Researcher: The target is a Bacteroides acyltransferase, possibly just one domain of it: MRKFLLLYSYLLSWLKGINVIILARCAYPEVYIDCRAYFSINSWKNLSIGRRSYVGAYTTLMVVDDPLGKLGKAALFIGRDTYIGEWNNLRAGGGKISIGNNVLISQHVSIIASGHLIEKDKLIALQPWTIDKNGVSIGDDVWIGANSVILPGVIIGRGAVIGAGSIVTKNVPEYAVVAGNPAHIIKYRI

The starting binder is a nanobody: QVQLVESGGGSVQAGGSLRLSCAASGNTYRIYALGWFRQAPGKEREGVAALTTSDQDTYYADSVKGRFTVSLDNAKNTVYLQMNSLKPEDTALYYCAARLPPGFRSVLSVGAYNYWGQGTQVTVSA

Predicted starting complex, target first:
Amino acid sequence: MRKFLLLYSYLLSWLKGINVIILARCAYPEVYIDCRAYFSINSWKNLSIGRRSYVGAYTTLMVVDDPLGKLGKAALFIGRDTYIGEWNNLRAGGGKISIGNNVLISQHVSIIASGHLIEKDKLIALQPWTIDKNGVSIGDDVWIGANSVILPGVIIGRGAVIGAGSIVTKNVPEYAVVAGNPAHIIKYRI
Amino acid sequence: QVQLVESGGGSVQAGGSLRLSCAASGNTYRIYALGWFRQAPGKEREGVAALTTSDQDTYYADSVKGRFTVSLDNAKNTVYLQMNSLKPEDTALYYCAARLPPGFRSVLSVGAYNYWGQGTQVTVSA
């Protein structure tokens, strides 16, 4: 009896995953979505992906409102002709992520819209999401190198380049080339 | 599926001109870039010219800059290659190709293209 219930539960979970991908491809017929992409979305109306964009295998797109309702609606906006490679983690939890047109996001990039409060005398897991550093904005013609992390509250200007392995904690000016942990300006595009 | 049909090939004397056409059909709304490639006998296929469909940014191989012009008629889903000042070295089978998603590969890289036409022969005599 228990083995059949576990198998049935497993099959149902697998069928639900297939449904999500079919729904995503139907909603975005002009977008290339790898069948191994993962969607964690509470409200599909708050997801927008522009024409000819690409979502690679094992990339997570998350749009989840703050369960306490204190933050605004979560949203993920991706422009047209934007390449999102493999194994990326785009987490619009309790906040907005906006990505422009003609953006190149390599592999293993994390973009994080919110974080937990870290007060010393409370378990972090029981602390709510932060209000003060929330959301991420990425302009057009940006290149984000592999293994980079974009922290909450960051604005990346048009034409910026984020070097591979960078931890971006502060705003990046238009056409700046940044790298490092924490990321700093190396030069500007000419 | 995307289908591509080239036309306009032929024979011409050195210094002459030809205009190649490529009509795209099928799921054309997904095409990120359209390109022209060529393959001479005994050589590998190489990129000649390309453009992006939305912004119509153009890219040219160094060997053809200033002589060839790529353009797109969105209403007809047709990409053109105007070839001026033709040289015997331009003799090749010319292919139209469509690149569906953007990516990191050069817009003139053969490996970046998903759909290919049958090709049209261009022969330039001395």

Where do they meet?

Modeller: On target loops that present aromatic residues, including Tyr32, Tyr54, Tyr83 and Trp143, and charged ones, including Glu30, Arg52, Arg80 and Asp81. All three of the nanobody's binding loops, CDR1 to CDR3, take part. Numbering runs sequentially along each chain, not by an antibody scheme. Every structure and binding effect here is computed, not measured.

Researcher: Mutations are all in the binder. Is serine 109 to aspartate predicted to harm binding?

Modeller: Yes, the mutant is predicted to be worse. Ser109, in CDR3, has no lasting contact with the target, yet with aspartate the binder cannot be placed reliably. The contacts don't explain why. Serine stays.

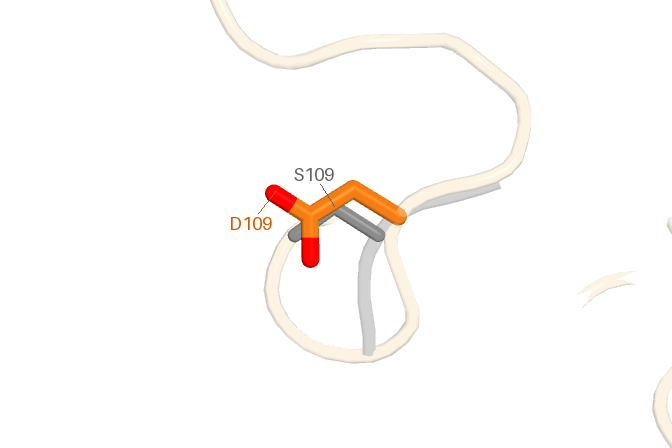
Binder serine 109 to aspartate, with no target residue near enough to draw; close-ups show the old side chain in gray, the new in orange and target residues in blue. Only one of the repeated predictions is pictured each time, with dashes for its possible hydrogen bonds; the text follows the consensus of the predictions, so the two can differ.

Researcher: I only want mutants expected to improve binding. Does phenylalanine 104 to glutamate qualify?

Modeller: It doesn't; predicted binding is about flat. This CDR3 ring lies against the target's Tyr83, Leu104, Ser106 and Trp143. Glutamate keeps the first three, loses Trp143, and hydrogen-bonds to the target's Ser106 and Gln107. The polar bonds may offset the lost aromatic packing. Phenylalanine is kept.

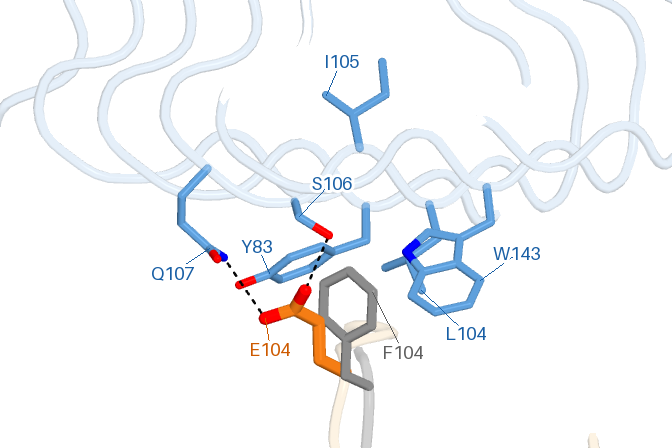
Binder phenylalanine 104 to glutamate, with target Tyr83, Leu104, Ser106, Gln107 and Trp143.

Researcher: Is isoleucine 31 to phenylalanine, together with serine 54 to isoleucine, a favourable change?

Modeller: No, it is predicted to be unfavourable. Ile31 in CDR1 grazes the target's Arg52, and Ser54 in CDR2 hydrogen-bonds to it. The mutant has no dependable binding position. Extra bulk near that arginine may be the trouble, but the mutations can't be judged separately. Neither is kept.

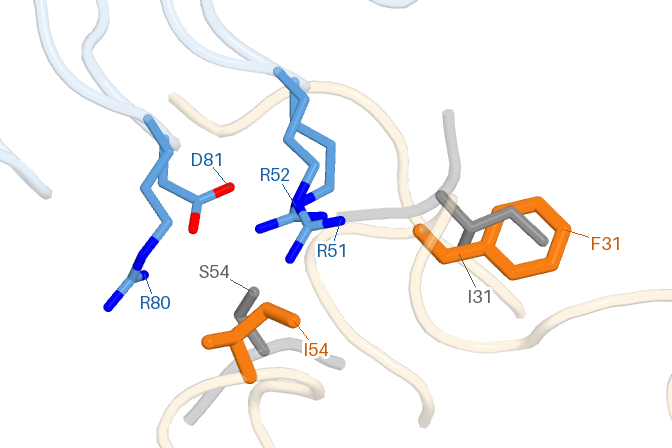
Binder serine 54 to isoleucine and isoleucine 31 to phenylalanine, with target Arg51, Arg52, Arg80 and Asp81.

Researcher: True or false: serine 54 to glycine, on its own, would favour binding.

Modeller: True, by the prediction. Glycine gives up the hydrogen bond and only brushes the target's Arg52, Arg80 and Asp81. That bond seems dispensable, and a smaller, more flexible residue may let CDR2 settle against these charged side chains. This mutant becomes the best design so far, the base for further changes.

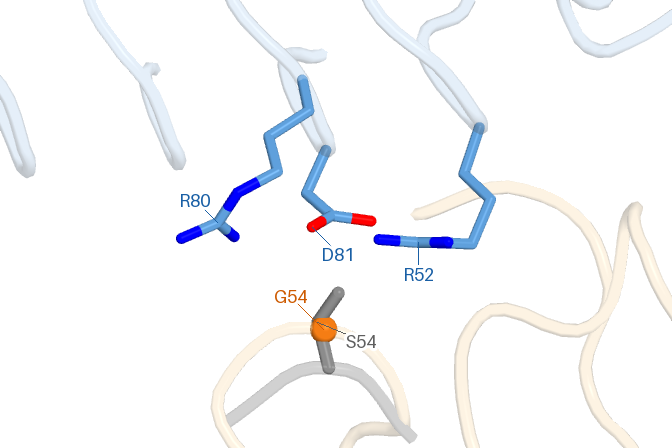
Binder serine 54 to glycine, with target Arg52, Arg80 and Asp81.

Researcher: Is proline 101 to asparagine deleterious?

Modeller: Yes, strongly so in the prediction. Pro101 in CDR3 rests against the target's Tyr54, as proline rings often do with aromatics. With asparagine, no convincing complex emerges. Proline also restricts the backbone, so the loop as it stands may rely on that stiffness. The mutant is set aside.

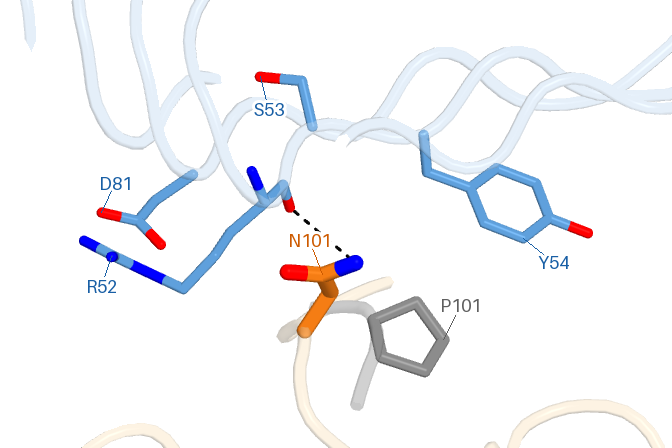
Binder proline 101 to asparagine, with target Arg52, Ser53, Tyr54 and Asp81.

Researcher: Does tyrosine 29 to isoleucine, with glycine 103 to histidine, qualify as an improvement?

Modeller: It doesn't; predicted binding drops sharply. Tyr29 in CDR1 leans on the target's Glu30, while Gly103 in CDR3 just skims the target's Tyr83 and Leu104. The mutant finds no reliable fit. A shorter reach at 29, added bulk at 103, or both could be responsible. Both are dropped.

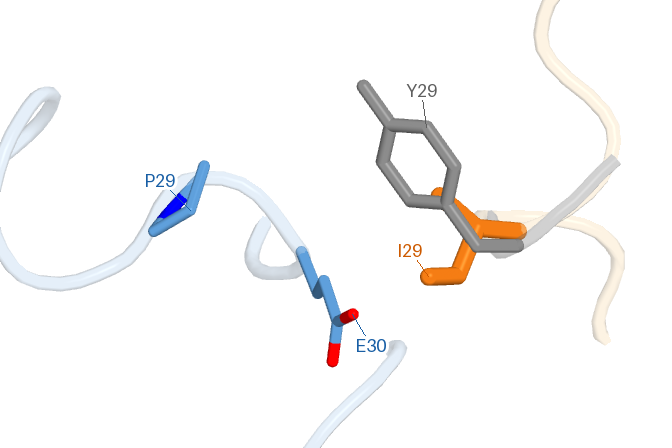
Binder tyrosine 29 to isoleucine, with target Pro29 and Glu30.

Researcher: Is proline 101 to asparagine favourable when combined with valine 107 to alanine?

Modeller: Yes, the pair is predicted to be favourable. Asn101 lies against the target's Tyr54, as proline did. Position 107, also in CDR3, has no consistent target contact with either side chain, and the binder's Arg30 loses a hydrogen bond to the backbone of the target's Pro29.

Those contacts don't account for the gain. Since asparagine alone fares so badly, alanine makes the difference in its presence, perhaps by changing how the loop folds. What alanine does alone is unknown. Both mutations join Gly54 in the best design so far.

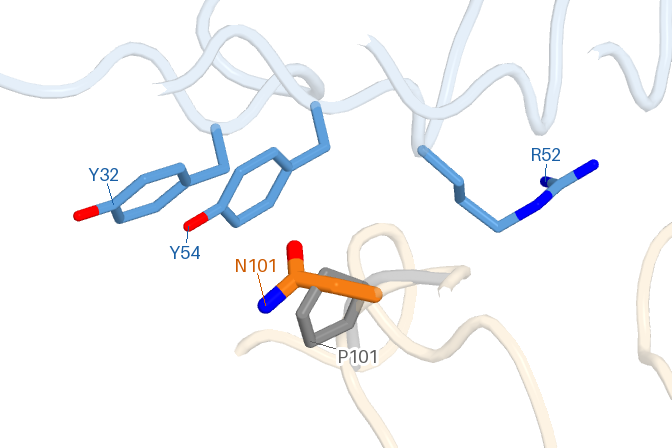
Binder proline 101 to asparagine, with target Tyr32, Arg52 and Tyr54.

Researcher: True or false: glycine 103 to leucine would favour binding.

Modeller: False; it is predicted to disfavour binding heavily. Glycine sits lightly by the target's Tyr83 and Leu104. Leucine might seem a good partner for them, but the mutant cannot be positioned with confidence. There may be too little room, or the loop may need a backbone shape that glycine adopts most easily. Glycine stays.

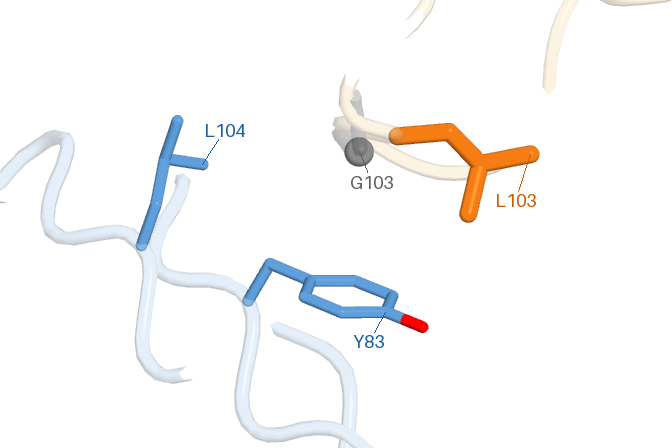
Binder glycine 103 to leucine, with target Tyr83 and Leu104.

Researcher: Would isoleucine 31 to threonine be harmful?

Modeller: No, it is predicted to be roughly neutral. Both residues only graze the target's Arg52, so a smaller, more polar side chain appears to change little. Isoleucine remains.

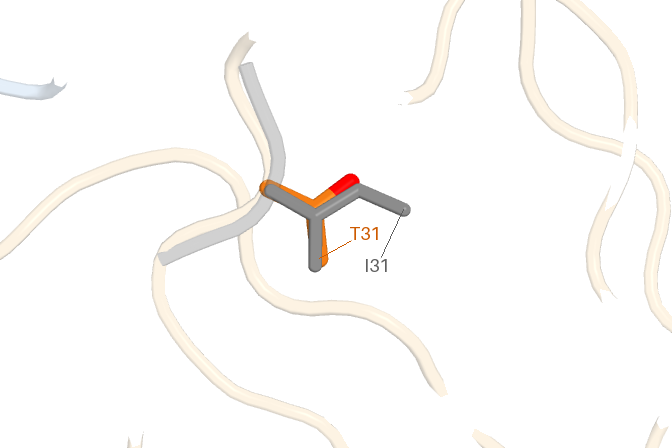
Binder isoleucine 31 to threonine, with no target residue near enough to draw.

Researcher: Does glutamine 56 to glutamate make the cut?

Modeller: It doesn't; computed binding is essentially level. Neither side chain at this CDR2 position engages the target steadily. The target has arginines in the site, but the new negative charge finds no partner. Glutamine is retained.

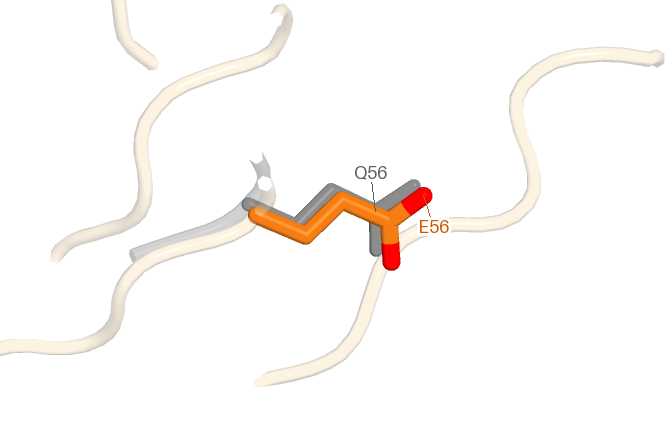
Binder glutamine 56 to glutamate, with no target residue near enough to draw.

Researcher: Is phenylalanine 104 to valine a change for the better?

Modeller: No, it is predicted to be much worse. Phenylalanine spans the target's Tyr83, Leu104, Ser106 and Trp143, whereas the valine mutant has no trustworthy placement. Since glutamate was tolerated in the starting design, being hydrophobic seems to matter less than reach. Short, branched valine probably can't cover the patch or form compensating hydrogen bonds. Phenylalanine stays.

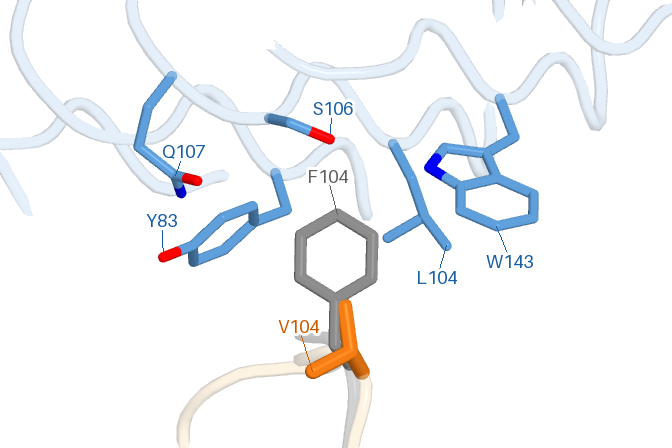
Binder phenylalanine 104 to valine, laid onto the earlier design's pose, with target Tyr83, Leu104, Ser106, Gln107 and Trp143.

Researcher: True or false: the binder's tyrosine 32 to leucine would help.

Modeller: False; predicted binding suffers badly. This CDR1 tyrosine presses against the target's Asp81, and with leucine the modelled complex becomes uncertain. A broad ring with a polar tip plausibly suits that charged surface better than a shorter, purely nonpolar side chain. Tyrosine is kept.

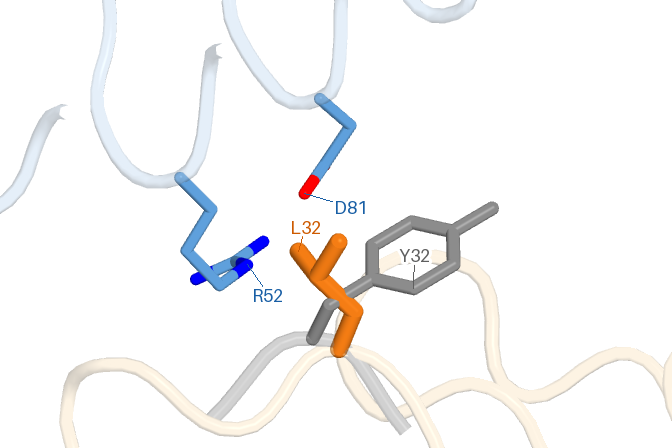
Binder tyrosine 32 to leucine, with target Arg52 and Asp81.

Researcher: Is glycine 103 to aspartate detrimental?

Modeller: Yes, by a large predicted margin. Glycine only skims the target's Tyr83 and Leu104. Aspartate sits more firmly against Tyr83, and the binder's Asn101 gains a hydrogen bond to the backbone of the target's Arg52, so the new contacts don't explain the loss. Every replacement tried here, whether charged, aromatic or aliphatic, is in a much worse mutant, which suggests that glycine's size or flexibility matters. It stays.

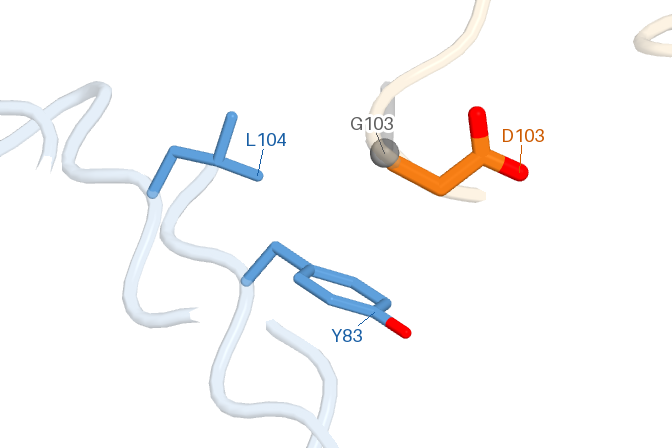
Binder glycine 103 to aspartate, with target Tyr83 and Leu104.

Researcher: Does tyrosine 29 to arginine count as an improvement?

Modeller: It does; predicted binding goes up. Arginine lies along the target's Glu30 as tyrosine did, and adds a salt bridge to it. It also comes near the target's like-charged Arg51, but the attraction appears to outweigh that repulsion. Arg29 is carried into the best design so far.

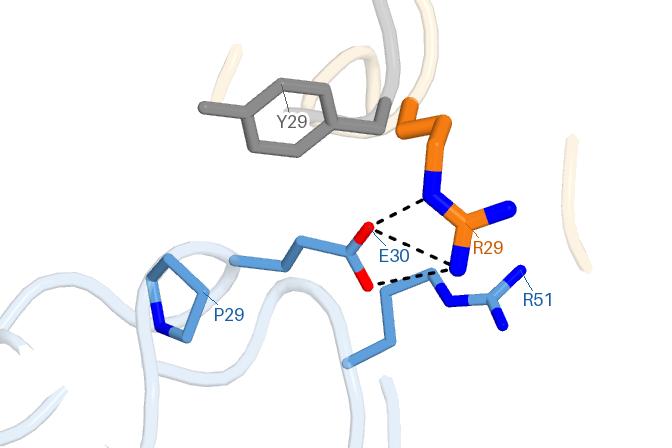
Binder tyrosine 29 to arginine, with target Pro29, Glu30 and Arg51.

Researcher: Is aspartate 55 to phenylalanine favourable?

Modeller: No, it is predicted to be very unfavourable. Asp55 in CDR2 forms a salt bridge with the target's Arg80 and a hydrogen bond with its Asn102, though it sits near the target's like-charged Asp81. Phenylalanine merely rests against Asn102. Removing the repulsion apparently falls well short of repaying the two lost polar interactions. Aspartate remains.

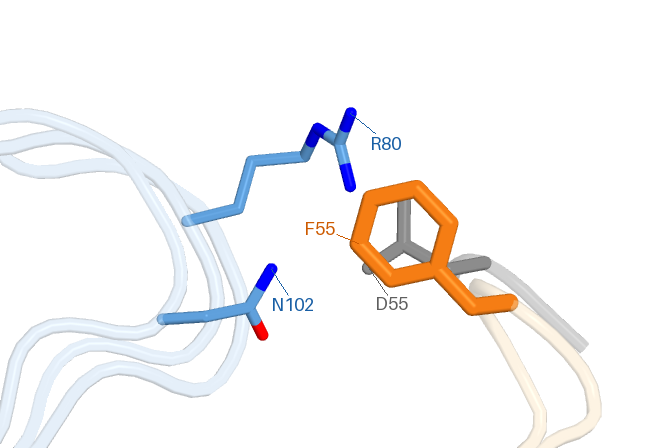
Binder aspartate 55 to phenylalanine, with target Arg80 and Asn102.

Researcher: True or false: isoleucine 31 to valine would favour binding.

Modeller: False; predicted binding is about unchanged. Valine brushes the target's Arg52 just as isoleucine and threonine do, so this position seems indifferent among these branched side chains. Isoleucine stays.

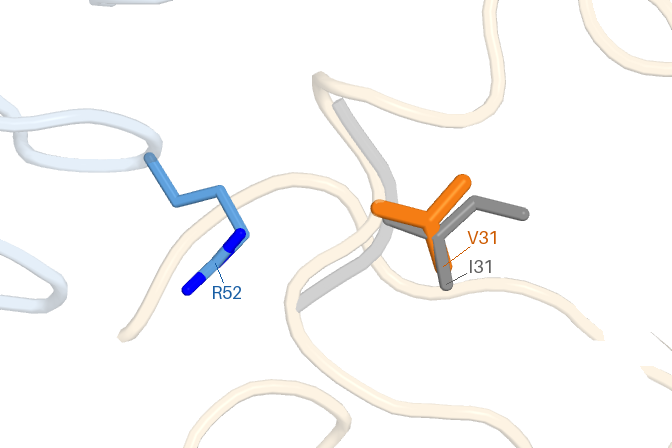
Binder isoleucine 31 to valine, with target Arg52.

Researcher: Which design is best overall?

Modeller: The one combining tyrosine 29 to arginine, serine 54 to glycine, proline 101 to asparagine and valine 107 to alanine. It is predicted to bind far better than the start, though confidence in its interface is only moderate.

Its sequence is: QVQLVESGGGSVQAGGSLRLSCAASGNTRRIYALGWFRQAPGKEREGVAALTTGDQDTYYADSVKGRFTVSLDNAKNTVYLQMNSLKPEDTALYYCAARLNPGFRSALSVGAYNYWGQGTQVTVSA

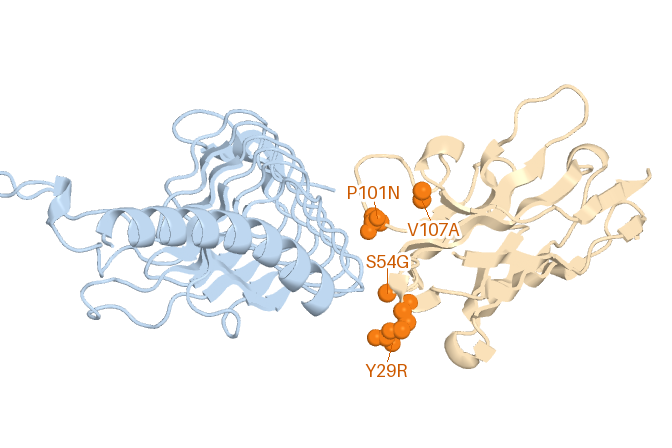
The final complex, with the target in pale blue, the binder in pale orange and the side chains that differ from the start as orange spheres.

Researcher: What does this target want from a binder?

Modeller: The predictions favour opposite charges that actually meet: the binder's Arg29 with the target's Glu30, and the binder's Asp55 with the target's Arg80. They favour tyrosine at binder position 32 against the target's Asp81, and a long side chain at binder position 104 for the patch around the target's Tyr83. Phenylalanine serves there, and glutamate did about as well in the starting design.

The binder's Arg30 and Pro102 also lie against the target, but neither was varied. Glycine is preferred at binder positions 54 and 103. The binder's Asn101, against the target's Tyr54, is favoured only alongside Ala107. Binder positions 31 and 56 tolerate modest changes without predicted gain.

In the binder, the predictions argue against adding a side chain at 103, a short branched residue at 104, leucine at 32, a hydrophobic ring in place of Asp55, and aspartate at 109.